Antibody Fv mutations against the RelE toxin

A tyrosine on a strand near the N-terminus marks this site on the addiction module toxin RelE from Eggerthellaceae. Nearby lie a hydrophobic patch, a loop of mostly small polar residues and an acidic tail.

Target sequence, possibly one domain of the protein: MYYYVLSDESGTRSFLDDWLNDPRSKEKARRLIATVVKITTNGLKWATETKRVRRISPDLYEIKNFSGAARVMAHIRVTEAIVMLRPFQGHSGTGSIPTATIASAVRQQRLVVELLEEDD

Starting Fv: VH: EVQLVQSGAEVKKPGASVKVSCKASGYTFTHRNIHWVRQAPGQGLEWIGGIYPRSGHGYYRRKFQGRVTMTADTSTSTVYMELSSLRSEDTAVYYCARDRGRKFFYGRALYYWGQGTLVTVSS VL: DVQVTQSPSSLSASVGDRVTITCRSSQSFDELYLLYSLSWYLHKPGKAPQLLIYDVSNRASGVPDRFSGSGSGTDFTLTISSLQPEDFATYYCLQSYSSLYTFGQGTKVEIK

This is the structural model for those sequences.
């Protein structure tokens, strides 16, 4: 299973580029990547049981518990890929995801599905 | 099959502008970035900039900032590069190229290339 | 701006030779920087450039296995294990990071 991050409106950068290039968020980025690698290795059932992911809707997940209140919306389809969509800031423990964050993630997920279907 | 077809050769005088077109086919136009690369006689390849057709967002090497504009027409699947205030040093073959990336963080190599457009700037 | 330096600028070789071309970036990347890529291109006069290697070490579709790429940090290498007549060309590396793309100066591989 591969992992990716969806680019921003420039088509050449993502939130992960921004995190990696800022000393204040670089460690958060590294922890996210380490968590995603563990999910690709140990599987989605393990990730759910260890509270690293929460399912929001079909193929749409929240990645959490990698660094404080930071959260990442992701498209996850076990036989294909993990695609990180967008970050957001959560509350301590389990909190509701802002409606705008979910709406944006769903729009991004539609694009990701088209991109994964559109192969060379 | 993916194809990028560029407009024909141009001859311009110093101080003029040139607009080169790149028509894409064989994929969903709004899903991939188009880049422009040039080669002056006796010189290496030089990246000029790129555009994300979905948003129309252009991004350019600092050297060209203020002289280059890239636009996309989604109805014709065509990207345009306009270079203004031309000088003799702008004489080159200009290529458009599509990256491989699915707008993901990796795979940003230039996989498909247009045939090239010779732009000659002379007095 | 990131500087990218290729060496050598040119070389002469015979069919069957092993050829090594080096590309050095002024900025170090480690494997945690998943947002950079380095690619290698072959360019012949009158033709469009051709992608050989993407993401440091992956051969593009249809590229012969005599072409290989390696490297990390600031130093990257294209190797041609046994040079063929069709391999006499100019070779370029391309570094991309964020929205910036920078070609190396090129390496001309000529027949001895």
């Amino acid at each position: 299973m591969y992992y990716y991050v969806l680019s921003d409106e420039s088509g050449t950068r993502s939130f992960l580029d921004d995190w990696l290039n800022d000393p204040r968020s670089k460690e958060k980025a590294r922890r996210l990547i380490a968590t995603v690698v563990k999910i690709t290795t140990n599987g989605l059932k393990w990730a759910t049981e260890t509270k690293r992911v929460r399912r929001i809707s079909p193929d749409l997940y929240e990645i959490k518990n990698f660094s404080g209140a930071a959260r990442v919306m992701a498209h996850i389809r076990v036989t294909e890929a993990i695609v990180m969509l967008r970050p957001f800031q959560g509350h301590s423990g389990t909190g509701s995801i802002p409606t705008a964050t979910i709406a944006s993630a769903v729009r991004q997920q539609r694009l990701v599905v088209e991109l994964l279907e559109e192969d060379d | 099959e993916v194809q990028l077809v560029q407009s024909g050769a141009e001859v311009k005088k110093p101080g003029a502008s040139v607009k080169v077109s790149c028509k894409a086919s064989g994929y969903t136009f709004t899903h991939r970035n188009i880049h422009w690369v040039r080669q002056a006689p006796g010189q290496g390849l030089e990246w000029i900039g790129g555009i994300y057709p979905r948003s129309g967002h252009g991004y350019y090497r600092r050297k060209f900032q203020g002289r280059v504009t890239m636009t996309a027409d989604t109805s014709t699947s065509t990207v345009y590069m306009e270079l203004s205030s031309l000088r003799s040093e702008d004489t080159a073959v200009y290529y458009c190229a599509r990256d491989r990336g699915r707008k993901f963080f990796y795979g940003r190599a230039l996989y498909y290339w247009g045939q090239g457009t010779l732009v000659t700037v002379s007095s | 701006d990131v500087q990218v330096t290729q060496s050598p600028s040119s070389l002469s070789a015979s069919v069957g030779d092993r050829v090594t071309i080096t590309c050095r970036s002024s900025q170090s990347f480690d494997e945690l920087y998943l947002l950079y890529s380095l690619s290698w291109y072959l360019h012949k006069p009158g033709k469009a450039p051709q992608l050989l290697i993407y993401d440091v070490s992956n051969r593009a579709s249809g590229v012969p296995d005599r072409f290989s790429g390696s490297g990390s940090g600031t130093d990257f290498t294209l190797t041609i294990s046994s040079l063929q007549p069709e391999d006499f060309a100019t070779y370029y590396c391309l570094q991309s990071y964020s929205s910036l793309y920078t070609f190396g100066q090129g390496t001309k591989v000529e027949i001895k």

The structures and effects described here all come from computational prediction, and binding has not been measured. Numbering runs sequentially along each chain, without an antibody scheme. Binder residues are marked heavy or light, and all others belong to the target.

Heavy T28N/K103F changes a CDR-H1 threonine that hydrogen-bonds to Glu118 and a CDR-H3 lysine that lies against Leu111 and Leu115, its backbone bonded to Ser7. The mutant ranks better than the start and becomes the running best. Heavy Asn28 only grazes Glu118, while heavy Phe103 keeps Leu115 and a backbone bond to Ser7. A nonpolar ring plausibly suits this leucine-rich surface, though neither mutation is tested alone.

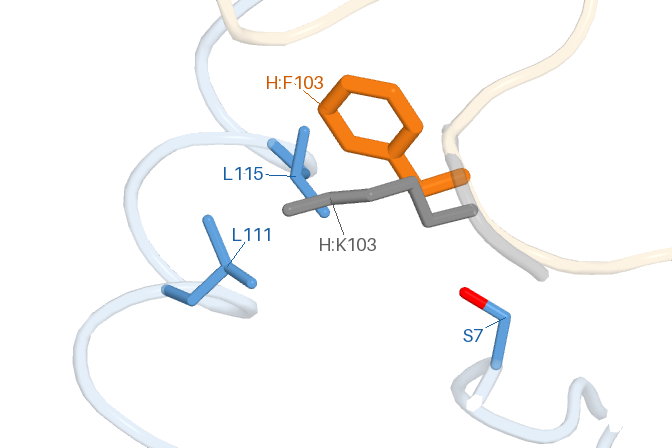
Heavy K103F, with the old side chain gray, the new one orange, and target Ser7, Leu111 and Leu115 blue. The close-ups each come from a single predicted structure, whose polar contacts are dashed; the description keeps to bonds found in a majority of the models.

Heavy H57T replaces a CDR-H2 histidine resting on Ser10. The ranking is essentially unchanged, and the mutation is set aside. Threonine just brushes Ser10 and Thr12, suggesting that the ring contributes little.

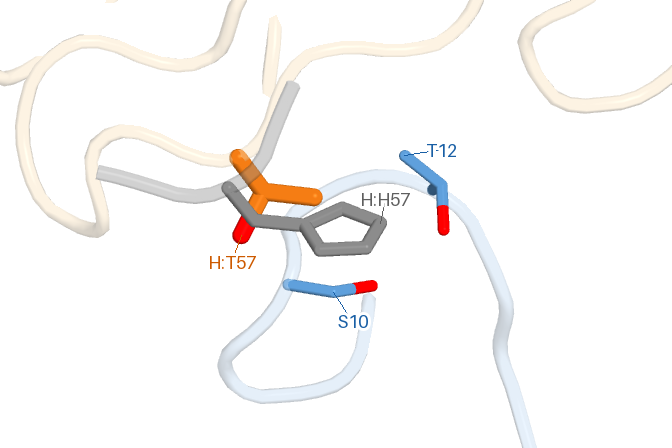
Heavy H57T beside target Ser10 and Thr12.

In CDR-H3, heavy R98L/F105W alters an arginine paired with Asp120 and a phenylalanine touching Val5, Thr12, Arg13 and Ser14. The predicted effect is strongly negative. Heavy Leu98 has no lasting contact, and heavy Trp105 lies against Tyr4 instead. The lost salt bridge, the bulkier ring or both could be responsible.

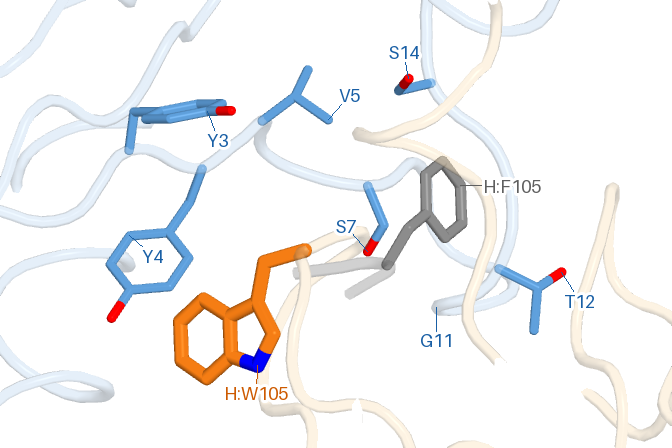
Heavy F105W with target Tyr4, Val5, Thr12 and Ser14.

Heavy R32K swaps the CDR-H1 arginine that forms a salt bridge with Glu118. It ranks level with the running best, which stays. Lysine only skims Leu115 and Glu118, so that bridge appears dispensable here.

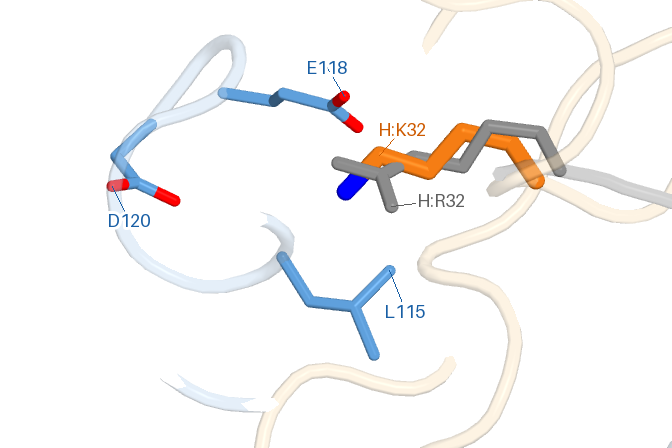
Heavy R32K near target Leu115, Glu118 and Asp120.

Heavy F104P replaces a CDR-H3 ring nestled among Tyr4, Val5, Leu6, Val83 and Val112. The mutant ranks far lower, and the model cannot place it reliably on the target. Proline removes the aromatic surface and constrains the backbone, either of which might unseat the loop.

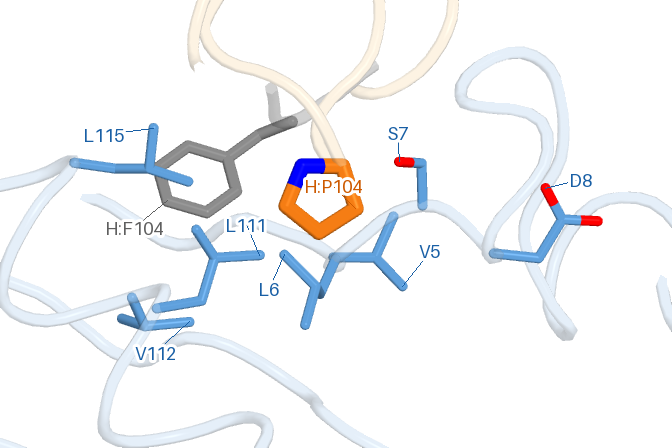
Heavy F104P, laid onto the earlier design's pose, with target Val5, Leu6 and Val112.

Heavy H57Q/R98N revisits the histidine on Ser10 and the arginine paired with Asp120. This pair ranks far worse. Heavy Gln57 scarcely reaches Ser10 and Thr12, and heavy Asn98 holds no contact. Since threonine is tolerated at heavy 57, suspicion falls on losing heavy Arg98, a change shared with another large drop but never isolated.

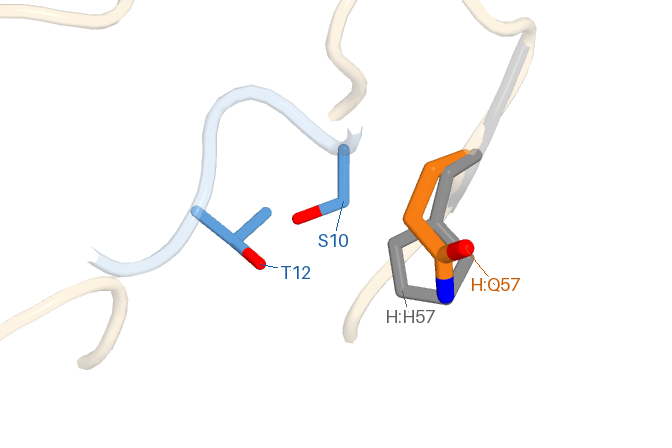
Heavy H57Q with target Ser10 and Thr12, the old binder laid onto the new pose.

Heavy F103M exchanges the phenylalanine that touches Leu115 and bonds through its backbone to Ser7. The predicted effect is neutral, and phenylalanine stays. Methionine reaches Tyr4, Val83, Leu115 and Leu116, which suggests that a large nonpolar side chain serves here with or without a ring.

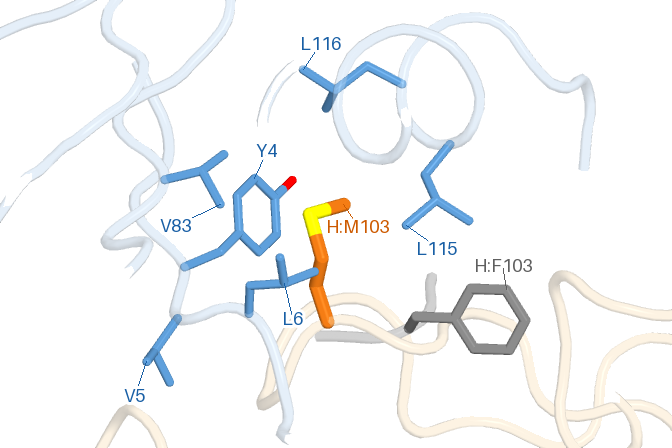
Heavy F103M among target Tyr4, Val83, Leu115 and Leu116.

Heavy Y106M changes a CDR-H3 tyrosine with no persistent target contact. It ranks higher and is carried forward. Methionine lies along Tyr2, Tyr3 and Tyr4, where a flexible chain probably fits more easily than a rigid ring.

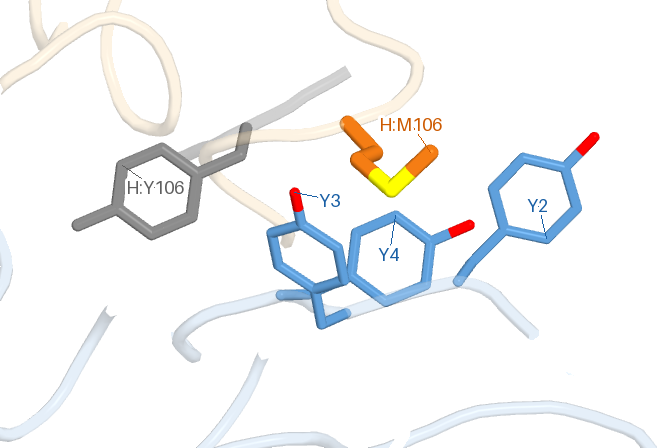
Heavy Y106M with target Tyr2, Tyr3 and Tyr4, the old binder laid onto the new pose.

Heavy F105Y/light Y54T alters the phenylalanine now against Tyr4, Val5, Leu16 and Met84, plus a framework tyrosine that grazes Tyr2. The ranking hardly moves, and neither is kept. Heavy Tyr105 retains Val5 and Leu16 and hydrogen-bonds to Ser14 and Asp17, while light Thr54 sits clear of the target. The new bonds may merely offset contacts lost here and elsewhere.

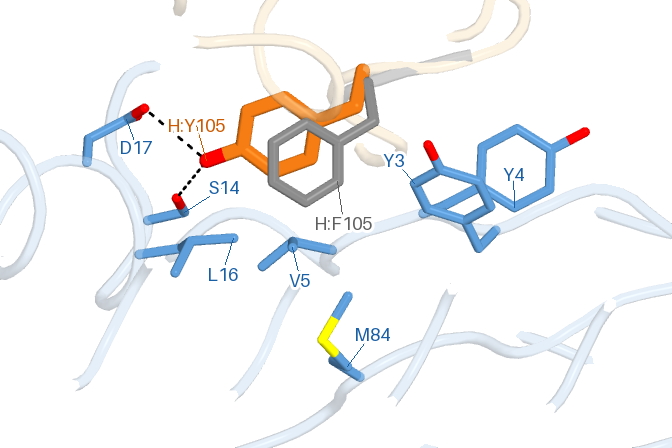
Heavy F105Y with target Val5, Ser14, Leu16 and Asp17.

Heavy N33H/H57T changes a CDR-H1 asparagine bonded to the Gly11 backbone and the histidine now touching Ser10 and Thr12. The predicted effect is positive, and both mutations join the running best. Heavy His33 keeps the bond and also rests against Gly11, while heavy Thr57 touches Ser10. Because heavy H57T alone is neutral in an earlier background, the likelier contributor is heavy His33, whose ring can cover backbone that glycine leaves exposed.

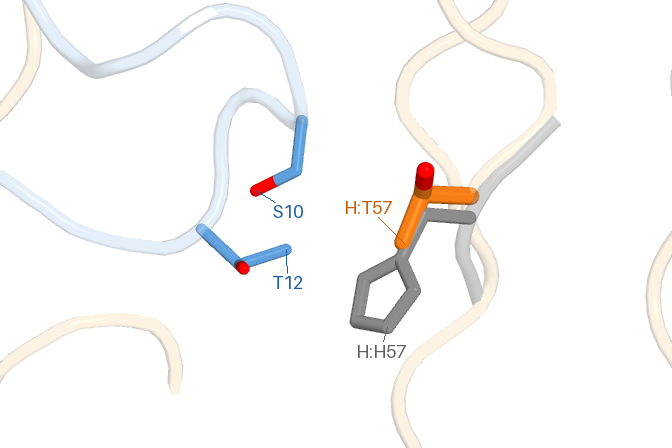
Heavy H57T next to target Ser10 and Thr12.

Heavy H33Y/M106S replaces that histidine on Gly11 and the methionine on Tyr4. It ranks much lower. Both new residues keep the same partners, although light Tyr97 loses its hydrogen bond to Asn21. Serine offers less nonpolar surface and tyrosine needs more room, but the contacts do not explain so large a drop.

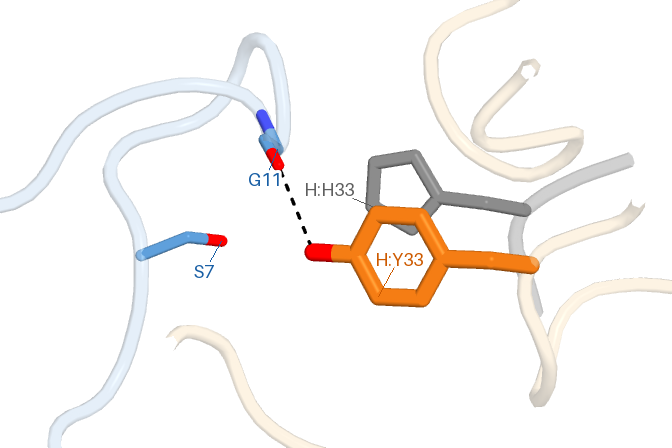
Heavy H33Y with target Ser7 and Gly11.

Heavy R32K/F104Q changes the arginine that holds Glu118 and the Asp119 backbone, along with a phenylalanine that now pairs backbones with Val5 and touches Ser7, Thr12, Arg13 and Ser14. The mutant ranks worse. Heavy Lys32 forms a salt bridge with Asp119, and heavy Gln104 keeps the backbone pairing and loop contacts but loses the packing against Val5. With heavy R32K neutral earlier, the missing ring is the more probable cause.

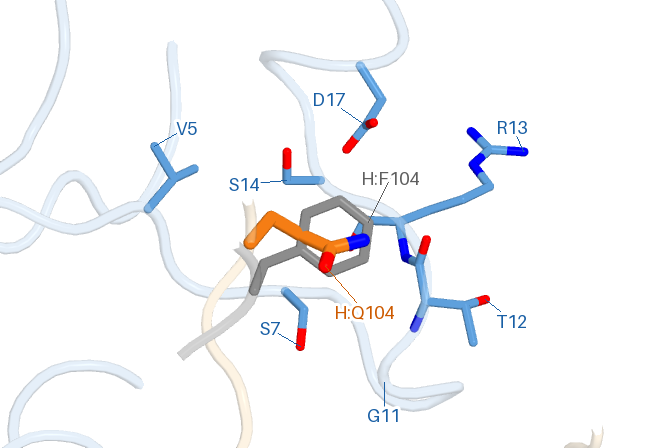
Heavy F104Q with target Val5, Ser7, Thr12, Arg13 and Ser14.

Light L34V/S99G shortens a CDR-L1 leucine on Tyr3 and Ile33 and a CDR-L3 serine on Thr12. It ranks about the same and is not adopted. Light Val34 keeps only Ile33, and light Gly99 leaves Thr12, so the lost contacts seem minor.

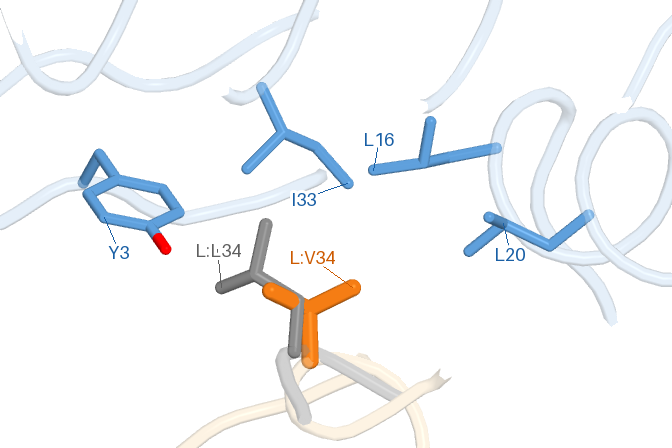
Light L34V with target Tyr3, Leu16, Leu20 and Ile33.

Light F29L/S99G changes that serine on Thr12 together with a CDR-L1 phenylalanine lacking any stable target contact. Here the predicted effect is negative. Neither new residue engages the target. As the glycine is tolerated in the previous mutant, light Phe29 may support the shape of its loop, though the contacts cannot show this.

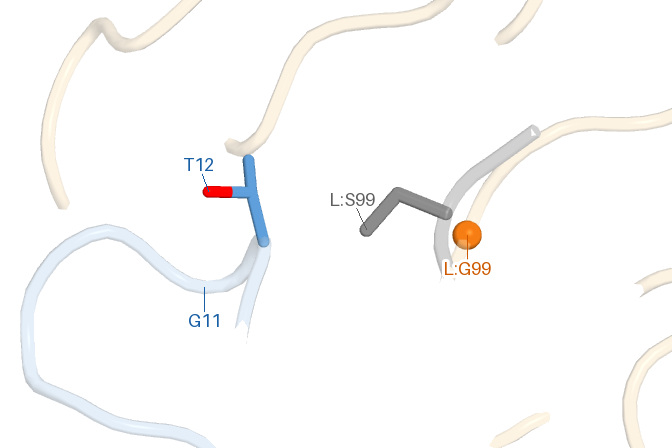
Light S99G beside target Gly11 and Thr12.

Heavy D99A/light E31D alters a CDR-H3 aspartate with no regular target partner and a CDR-L1 glutamate paired with Arg30. The pair ranks lower. Light Asp31 keeps the salt bridge and heavy Ala99 stays off the target, but heavy Arg100 loses its bridge to Asp120 and heavy Arg102 its bond to Leu115. Heavy Asp99 may help position these arginines, although the shorter light side chain could also matter.

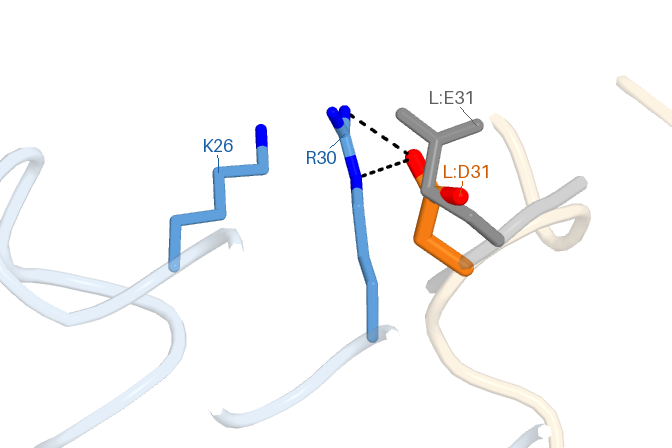
Light E31D with target Lys26 and Arg30.

Heavy R102D/light L35H replaces a CDR-H3 arginine engaging Leu115 and Asp120 and a CDR-L1 leucine against Asp17 and Leu20. It ranks far worse. Heavy Asp102 bonds to Ser7 instead, and light His35 makes only glancing contact with Leu20. Repulsion from the acidic tail and poorer nonpolar packing are both plausible causes.

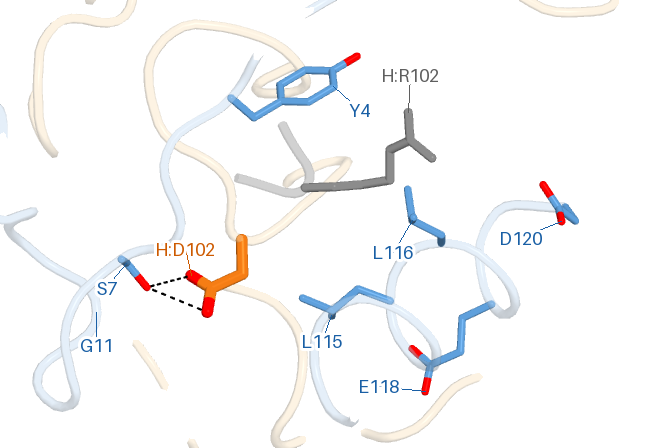
Heavy R102D with target Ser7, Leu115, Glu118 and Asp120.

Heavy F105L exchanges the ring now touching Val5, Leu16 and Asp17. The ranking holds steady, as does the running best. Leucine settles against Tyr3, Tyr4 and Val5, so aromaticity seems optional here.

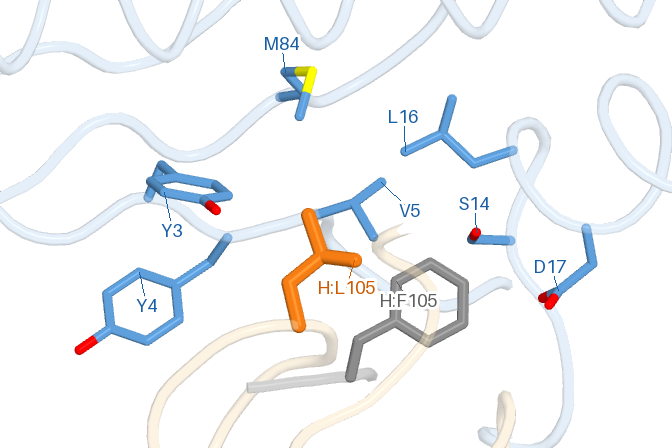
Heavy F105L with target Tyr3, Tyr4, Val5, Leu16 and Asp17.

The best design overall carries heavy T28N/N33H/H57T/K103F/Y106M with an unchanged light chain. It ranks far better than the start, and its interface is predicted with confidence.

Final Fv: VH: EVQLVQSGAEVKKPGASVKVSCKASGYNFTHRHIHWVRQAPGQGLEWIGGIYPRSGTGYYRRKFQGRVTMTADTSTSTVYMELSSLRSEDTAVYYCARDRGRFFFMGRALYYWGQGTLVTVSS VL: DVQVTQSPSSLSASVGDRVTITCRSSQSFDELYLLYSLSWYLHKPGKAPQLLIYDVSNRASGVPDRFSGSGSGTDFTLTISSLQPEDFATYYCLQSYSSLYTFGQGTKVEIK

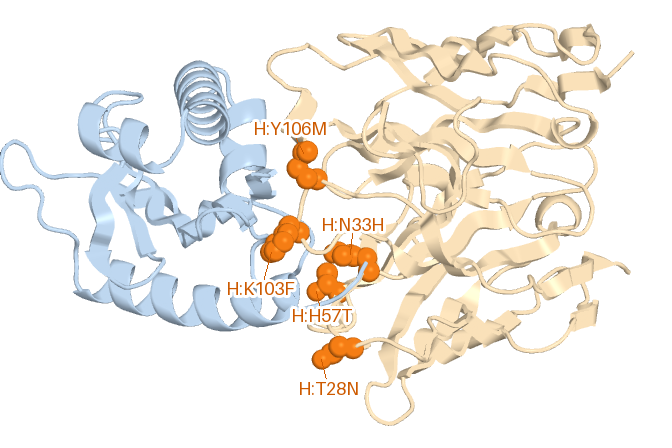
The final complex, with the target pale blue, the binder pale orange and side chains that differ from the start as orange spheres.

The predictions favor a hydrophobic CDR-H3 tip with basic residues beside it. Heavy 103 suits phenylalanine or methionine in the patch formed by Tyr4, Val83, Leu115 and Leu116. Heavy 104 favors phenylalanine, with its backbone free to pair with Val5. Heavy 105 accepts phenylalanine, tyrosine or leucine, and heavy 106 does best with methionine against Tyr4. Heavy Arg100 and Arg102 meet Asp120, heavy His33 covers Gly11, light Glu31 pairs with Arg30, and light Leu35 rests on Leu20. Heavy 32 and 57 and light 34 and 99 appear more forgiving.

The clearest thing to avoid is proline at heavy 104. On the less certain evidence of paired mutations, the predictions also disfavor an acid at heavy 102, polar replacements at heavy 104, heavy 106 or light 35, and larger rings at heavy 33 or 105. They likewise favor keeping heavy Arg98, heavy Asp99 and light Phe29, even though none steadily contacts the target in the final model.